The binder covers a patch of kynureninase where helices meet short strands and loops, a surface with both hydrophobic and polar side chains. It is a nanobody, and it reaches this patch with its three variable loops (CDR1, CDR2 and CDR3) and part of its framework.

Target sequence: MLLDAGMERVYEKSVALSERFIQLSDQQLTTLGFDVRSPRNSDQRGSHVALFHPYAQAVGLALINEQAVIPDFRPPDLLRFGFAPLYTSFADVDATVDRIVDVVEGGGIDRWRDENPLVP

Starting binder: QVQLVESGGGLVQAGDSLRLSCAASGRTFSIALMAWFRQAPGKEREFVAAINWDSGSTYYADSVRGRFTISKDNAKNTVNLRMNSLKSEDTAIYYCAAIVRDPGGSFIVLRGRRYWGQGTQVTVSS

All structures here, and all verdicts on whether binding rises, falls or holds, are computed rather than measured. Residues are numbered sequentially along each chain, not by an antibody scheme. Each variant is made from the best design so far, called the template, and compared with it.

## Variant 1

Q: What is the expected binding outcome of L33V+F107Y?

A: Probably diminished binding, so the template stays. In CDR1, the shorter Val33 still touches target Ile64 and Ile70, as leucine does. In CDR3, Phe107 only grazes target Gly82 and Tyr87, whereas Tyr107 rests against Gly82. These contacts do not explain the decline, and neither mutation is tested alone.

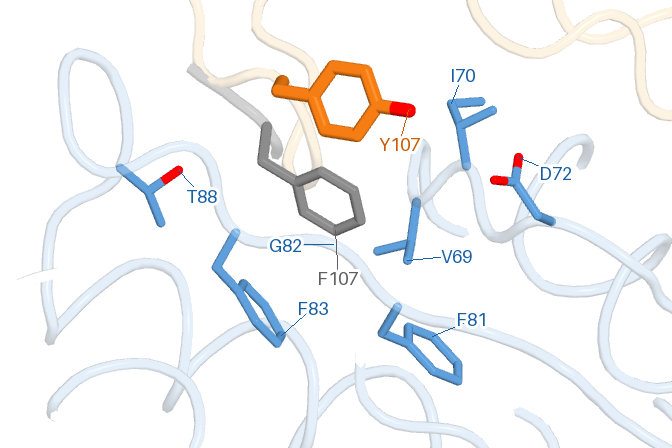
F107Y near target Phe81, Gly82 and Phe83, with the old side chain gray, the new one orange and target residues blue. Only one of the repeated predictions is pictured each time, with dashes for its possible hydrogen bonds; the text goes by what most predictions agree on, which may be fewer bonds.

## Variant 2

Q: What verdict would you give L33H+G104L for binding the target?

A: Unfavourable; predicted binding falls sharply. The variant cannot be placed reliably on the target. In the template, Leu33 lies against target Ile64 and Ile70, while Gly104 of CDR3 makes no lasting contact. Polar histidine may suit those isoleucines poorly, or the loop may need glycine's flexibility.

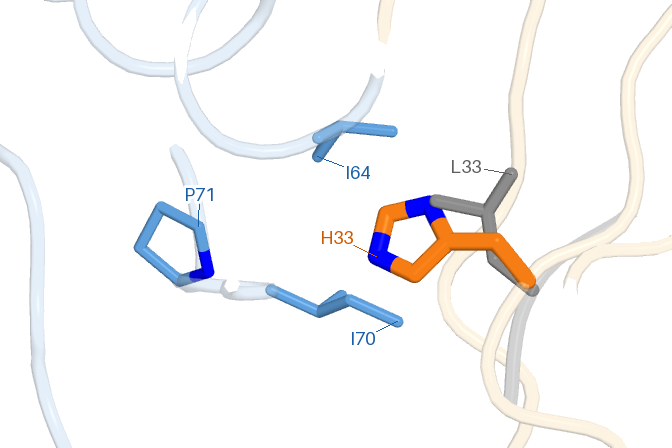
L33H laid onto the template's pose, beside target Ile64, Ile70 and Pro71.

## Variant 3

Q: Should I worry that T58V+L110I might wreck binding?

A: No, it is predicted to enhance it, and this becomes the template. Binder position 58 in CDR2 only brushes target Phe73, before and after. In CDR3, Ile110 keeps leucine's contacts with target Ala68 and Ile70 and adds a backbone-to-backbone hydrogen bond with Ala68. Both new residues favour an extended backbone, which may help, but their effects cannot be separated.

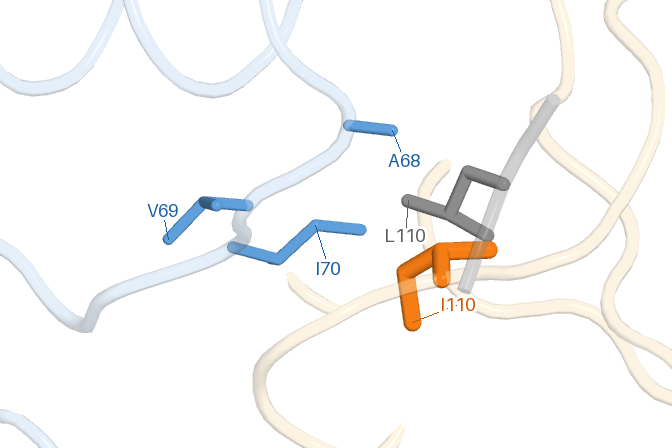
L110I beside target Ala68, Val69 and Ile70.

## Variant 4

Q: What happens to binding if we go with S57R+I108V?

A: Predicted binding gets much weaker, and no dependable pose emerges. The template's Ser57, in CDR2, touches target Asp72 and hydrogen-bonds to the backbone of Phe73. Binder Ile108, in CDR3, nestles against target Val69, Phe81 and Phe83 while pairing backbones with Ile70. Arginine may be too bulky despite the nearby negative charge, and valine may underfill the hydrophobic patch.

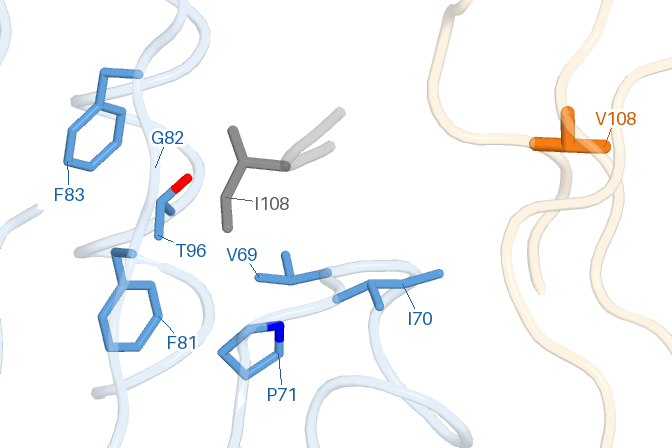
I108V laid onto the template's pose, among target Val69, Ile70, Phe81 and Phe83.

## Variant 5

Q: How does N52Y+Y59S compare with the template?

A: It probably underperforms by a wide margin, and its placement is uncertain. In the template's CDR2, Asn52 hydrogen-bonds to target Asp72. Binder Tyr59 spans target Gln57, Gly60, Leu61, Ile64 and Phe73 and hydrogen-bonds to the backbone of Pro71. Serine is unlikely to cover that surface, and a ring at binder position 52 may disrupt the polar contact.

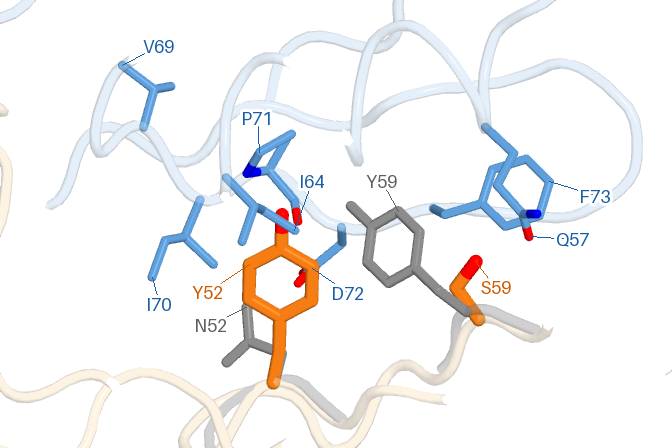
N52Y+Y59S laid onto the template's pose, with target Gln57, Ile64, Pro71, Asp72 and Phe73.

## Variant 6

Q: What is the expected binding outcome of S57L+R114N?

A: Probably greatly diminished binding, with no trustworthy pose. Leucine removes the binder's Ser57 hydroxyl and adds bulk beside target Asp72 and Phe73. The template's Arg114, in CDR3, hydrogen-bonds to the backbone of target Ile64, which asparagine may be too short to reach. Either mutation could be responsible.

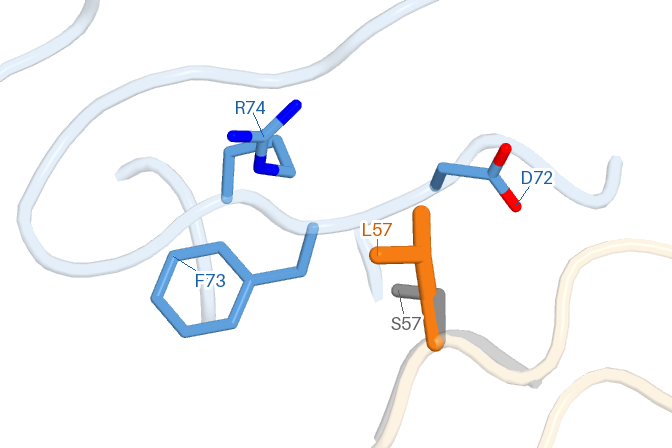
S57L laid onto the template's pose, beside target Asp72, Phe73 and Arg74.

## Variant 7

Q: What verdict would you give I99M+F107Y?

A: Favourable; predicted binding goes up, and both mutations join the template. In CDR3, Ile99 touches target Ile70, and the longer, flexible Met99 also reaches Ala68. Binder Tyr107 settles against target Tyr87, where phenylalanine has no stable contact. The added packing plausibly helps, though neither mutation is isolated. F107Y also appears in variant 1, so its company or its template seems to matter.

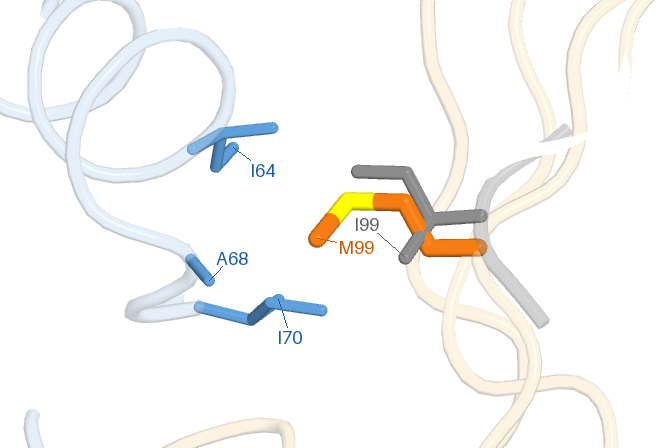
I99M beside target Ile64, Ala68 and Ile70.

## Variant 8

Q: Should I worry that S57T might wreck binding?

A: Yes, binding is predicted to worsen greatly, and the pose becomes unreliable. Threonine keeps the hydroxyl but adds a methyl group where the binder's serine meets target Asp72 and the Phe73 backbone. The likely problem is lack of room, which also fits the arginine and leucine variants.

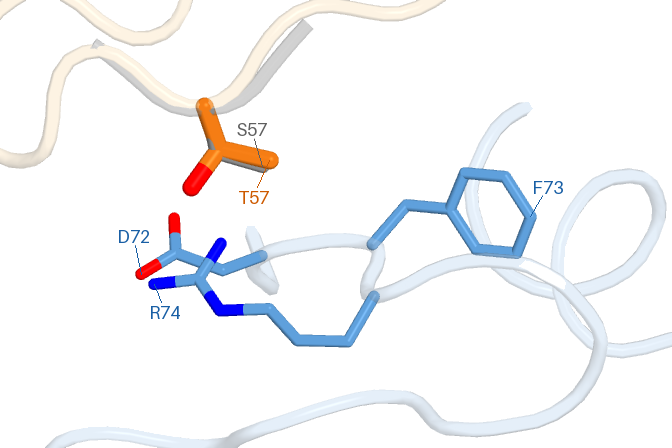
S57T laid onto the template's pose, beside target Asp72, Phe73 and Arg74.

## Variant 9

Q: What happens to binding with S106L?

A: It is predicted to get much weaker, with no clear placement on the target. The template's Ser106, in CDR3, touches target Asp92 and hydrogen-bonds to it. Leucine's side chain cannot make that bond and would probably press a greasy group against the carboxylate.

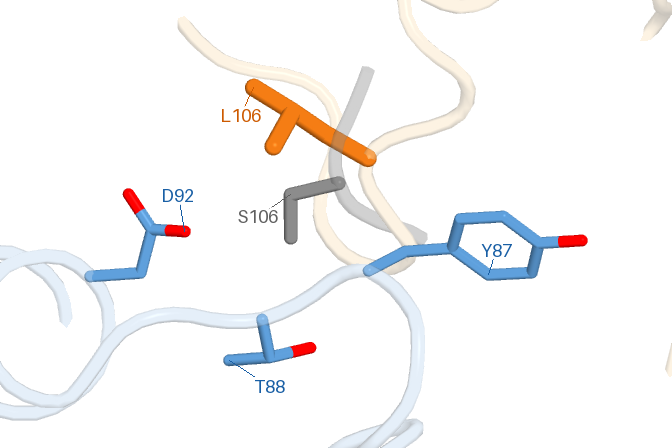
S106L near target Tyr87, Thr88 and Asp92.

## Variant 10

Q: How does Y59A+M99A compare with the template?

A: It probably falls far short, and its pose is unresolved. Alanine strips away the binder's Tyr59 ring, which bridges a target helix and Phe73. It also truncates binder Met99, which reaches target Ala68 and Ile70. Lost packing is a likely cause, though each mutation's share is unknown.

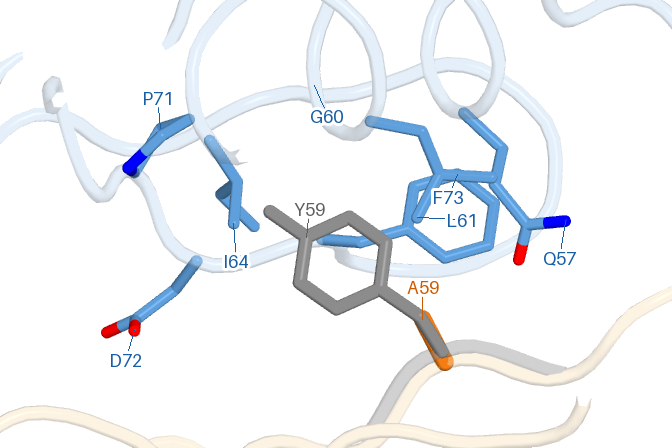
Y59A laid onto the template's pose, facing target Gln57, Gly60, Leu61, Ile64 and Phe73.

## Variant 11

Q: What is the expected binding outcome of S106E?

A: Probably diminished binding. The binder's serine hydrogen-bonds to target Asp92, whereas glutamate puts a negative charge beside it, suggesting repulsion. Together with S106L, this points to a preference for a small hydrogen-bond donor.

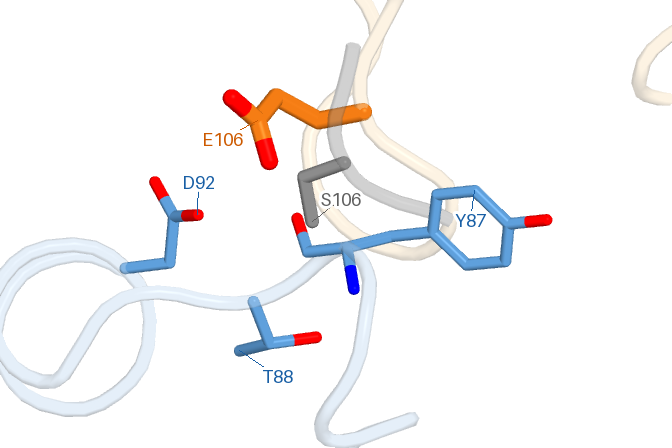
S106E near target Tyr87, Thr88 and Asp92.

## Variant 12

Q: What verdict would you give I110F?

A: Favourable; computed binding goes up, and this becomes the template. Binder Phe110 keeps the backbone bond with target Ala68 and still lies against Ala68 and Ile70, perhaps covering them better with its broad ring.

Elsewhere, binder Ser106 gains a hydrogen bond to the backbone of target Tyr87. Binder Leu33 loses contact with target Ile70, binder Met99 with target Ala68, and binder Arg114 its bond to the backbone of target Asn65. The benefit may therefore involve a wider readjustment.

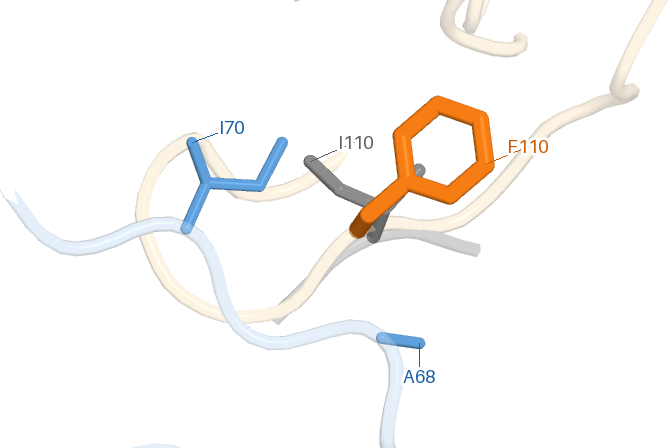
I110F beside target Ala68 and Ile70.

## Variant 13

Q: Should I worry that R111Y might harm binding?

A: Yes, binding is predicted to worsen. Arg111 in CDR3 forms a salt bridge with target Asp92, while the uncharged tyrosine finds no steady partner. Losing the charge pair probably accounts for the decline.

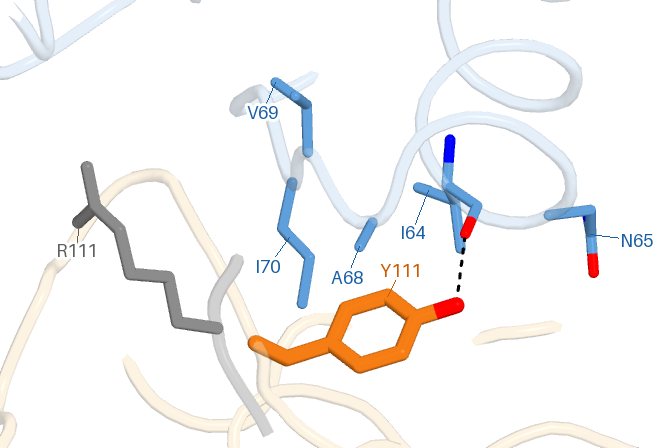
R111Y with the template laid onto the variant's pose, near target Ile64, Asn65 and Ala68.

## Variant 14

Q: What happens to binding if we go with S55P+R114K?

A: Modelled binding gets weaker. In CDR2, Ser55 hydrogen-bonds to target Asp72, but proline merely touches it. Binder Lys114 only skims target Ile64 and Asn65, without arginine's bond to the Ile64 backbone.

Neighbours also switch partners. Binder Asn52 moves its hydrogen bond from target Asp72 to the Pro71 backbone, and binder Ser57 moves its own from the target's Phe73 backbone to Asp72. The cost could lie in this rearrangement, the lost arginine bond, or both.

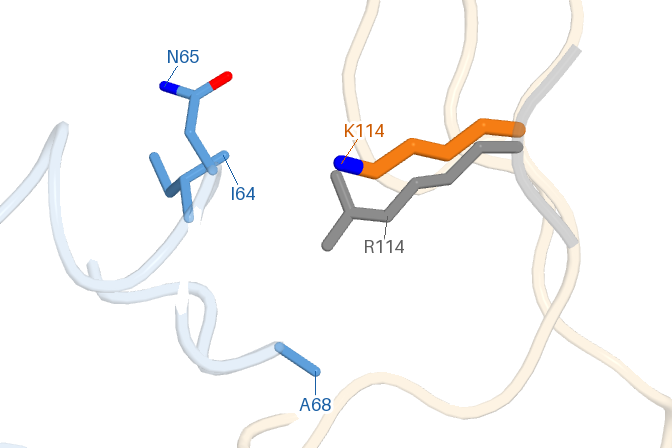
R114K beside target Ile64, Asn65 and Ala68.

## Variant 15

Q: How does L33I+Y59M compare with the template?

A: It probably underperforms badly, and no convincing pose is found. Methionine is hydrophobic, but lacks both the flat ring of binder Tyr59 and a hydroxyl to offer the backbone of target Pro71. Isoleucine at binder position 33 changes the shape presented to target Ile64. The tyrosine is a plausible cause, but is never replaced alone.

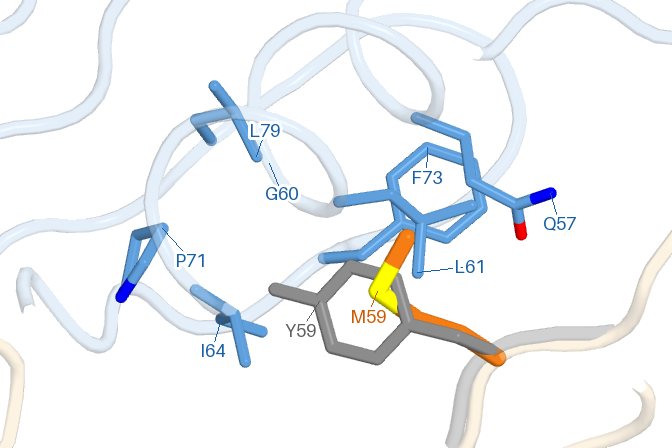
Y59M laid onto the template's pose, among target Gln57, Leu61, Ile64, Pro71 and Phe73.

## What this target wants

The best design is variant 12, which is predicted to bind far better than the start. It carries T58V+I99M+F107Y+L110F, with position 110 reached by way of isoleucine.

Final binder: QVQLVESGGGLVQAGDSLRLSCAASGRTFSIALMAWFRQAPGKEREFVAAINWDSGSVYYADSVRGRFTISKDNAKNTVNLRMNSLKSEDTAIYYCAAMVRDPGGSYIVFRGRRYWGQGTQVTVSS

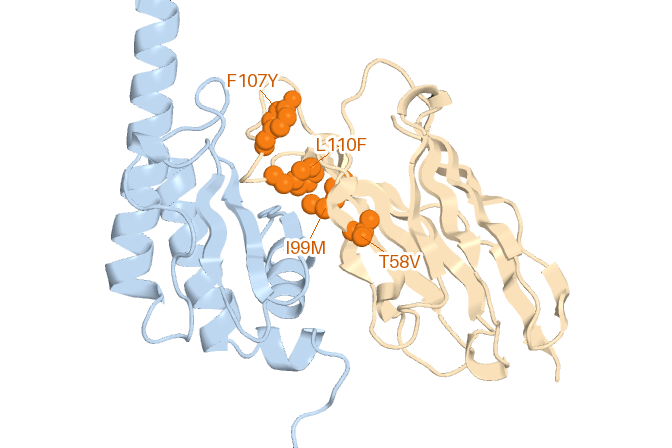
The final complex, with the target pale blue, the binder pale orange and side chains that differ from the start as orange spheres.

In CDR2, the predictions favour small polar residues around target Asp72: binder Asn52, Ser55 and especially Ser57, where even threonine is costly. They also favour binder Tyr59, which combines broad packing with a hydrogen bond to the target backbone.

In CDR3, they favour hydrophobic Met99, Ile108 and Phe110 around the target's Ala68 to Ile70 loop, with the latter two binder residues pairing backbones with it. Binder Tyr107 adds contact with target Tyr87. Target Asp92 is best served by a small donor at binder position 106 and a positive side chain at 111. Binder Leu33 and Arg114 both meet target Ile64, although, as for positions 52, 55, 59, 99, 107 and 108, the evidence comes only from paired mutations.

The predictions argue against adding bulk at binder position 57, putting a greasy or acidic residue at 106, removing the charge at 111, and giving up the tyrosine at 59.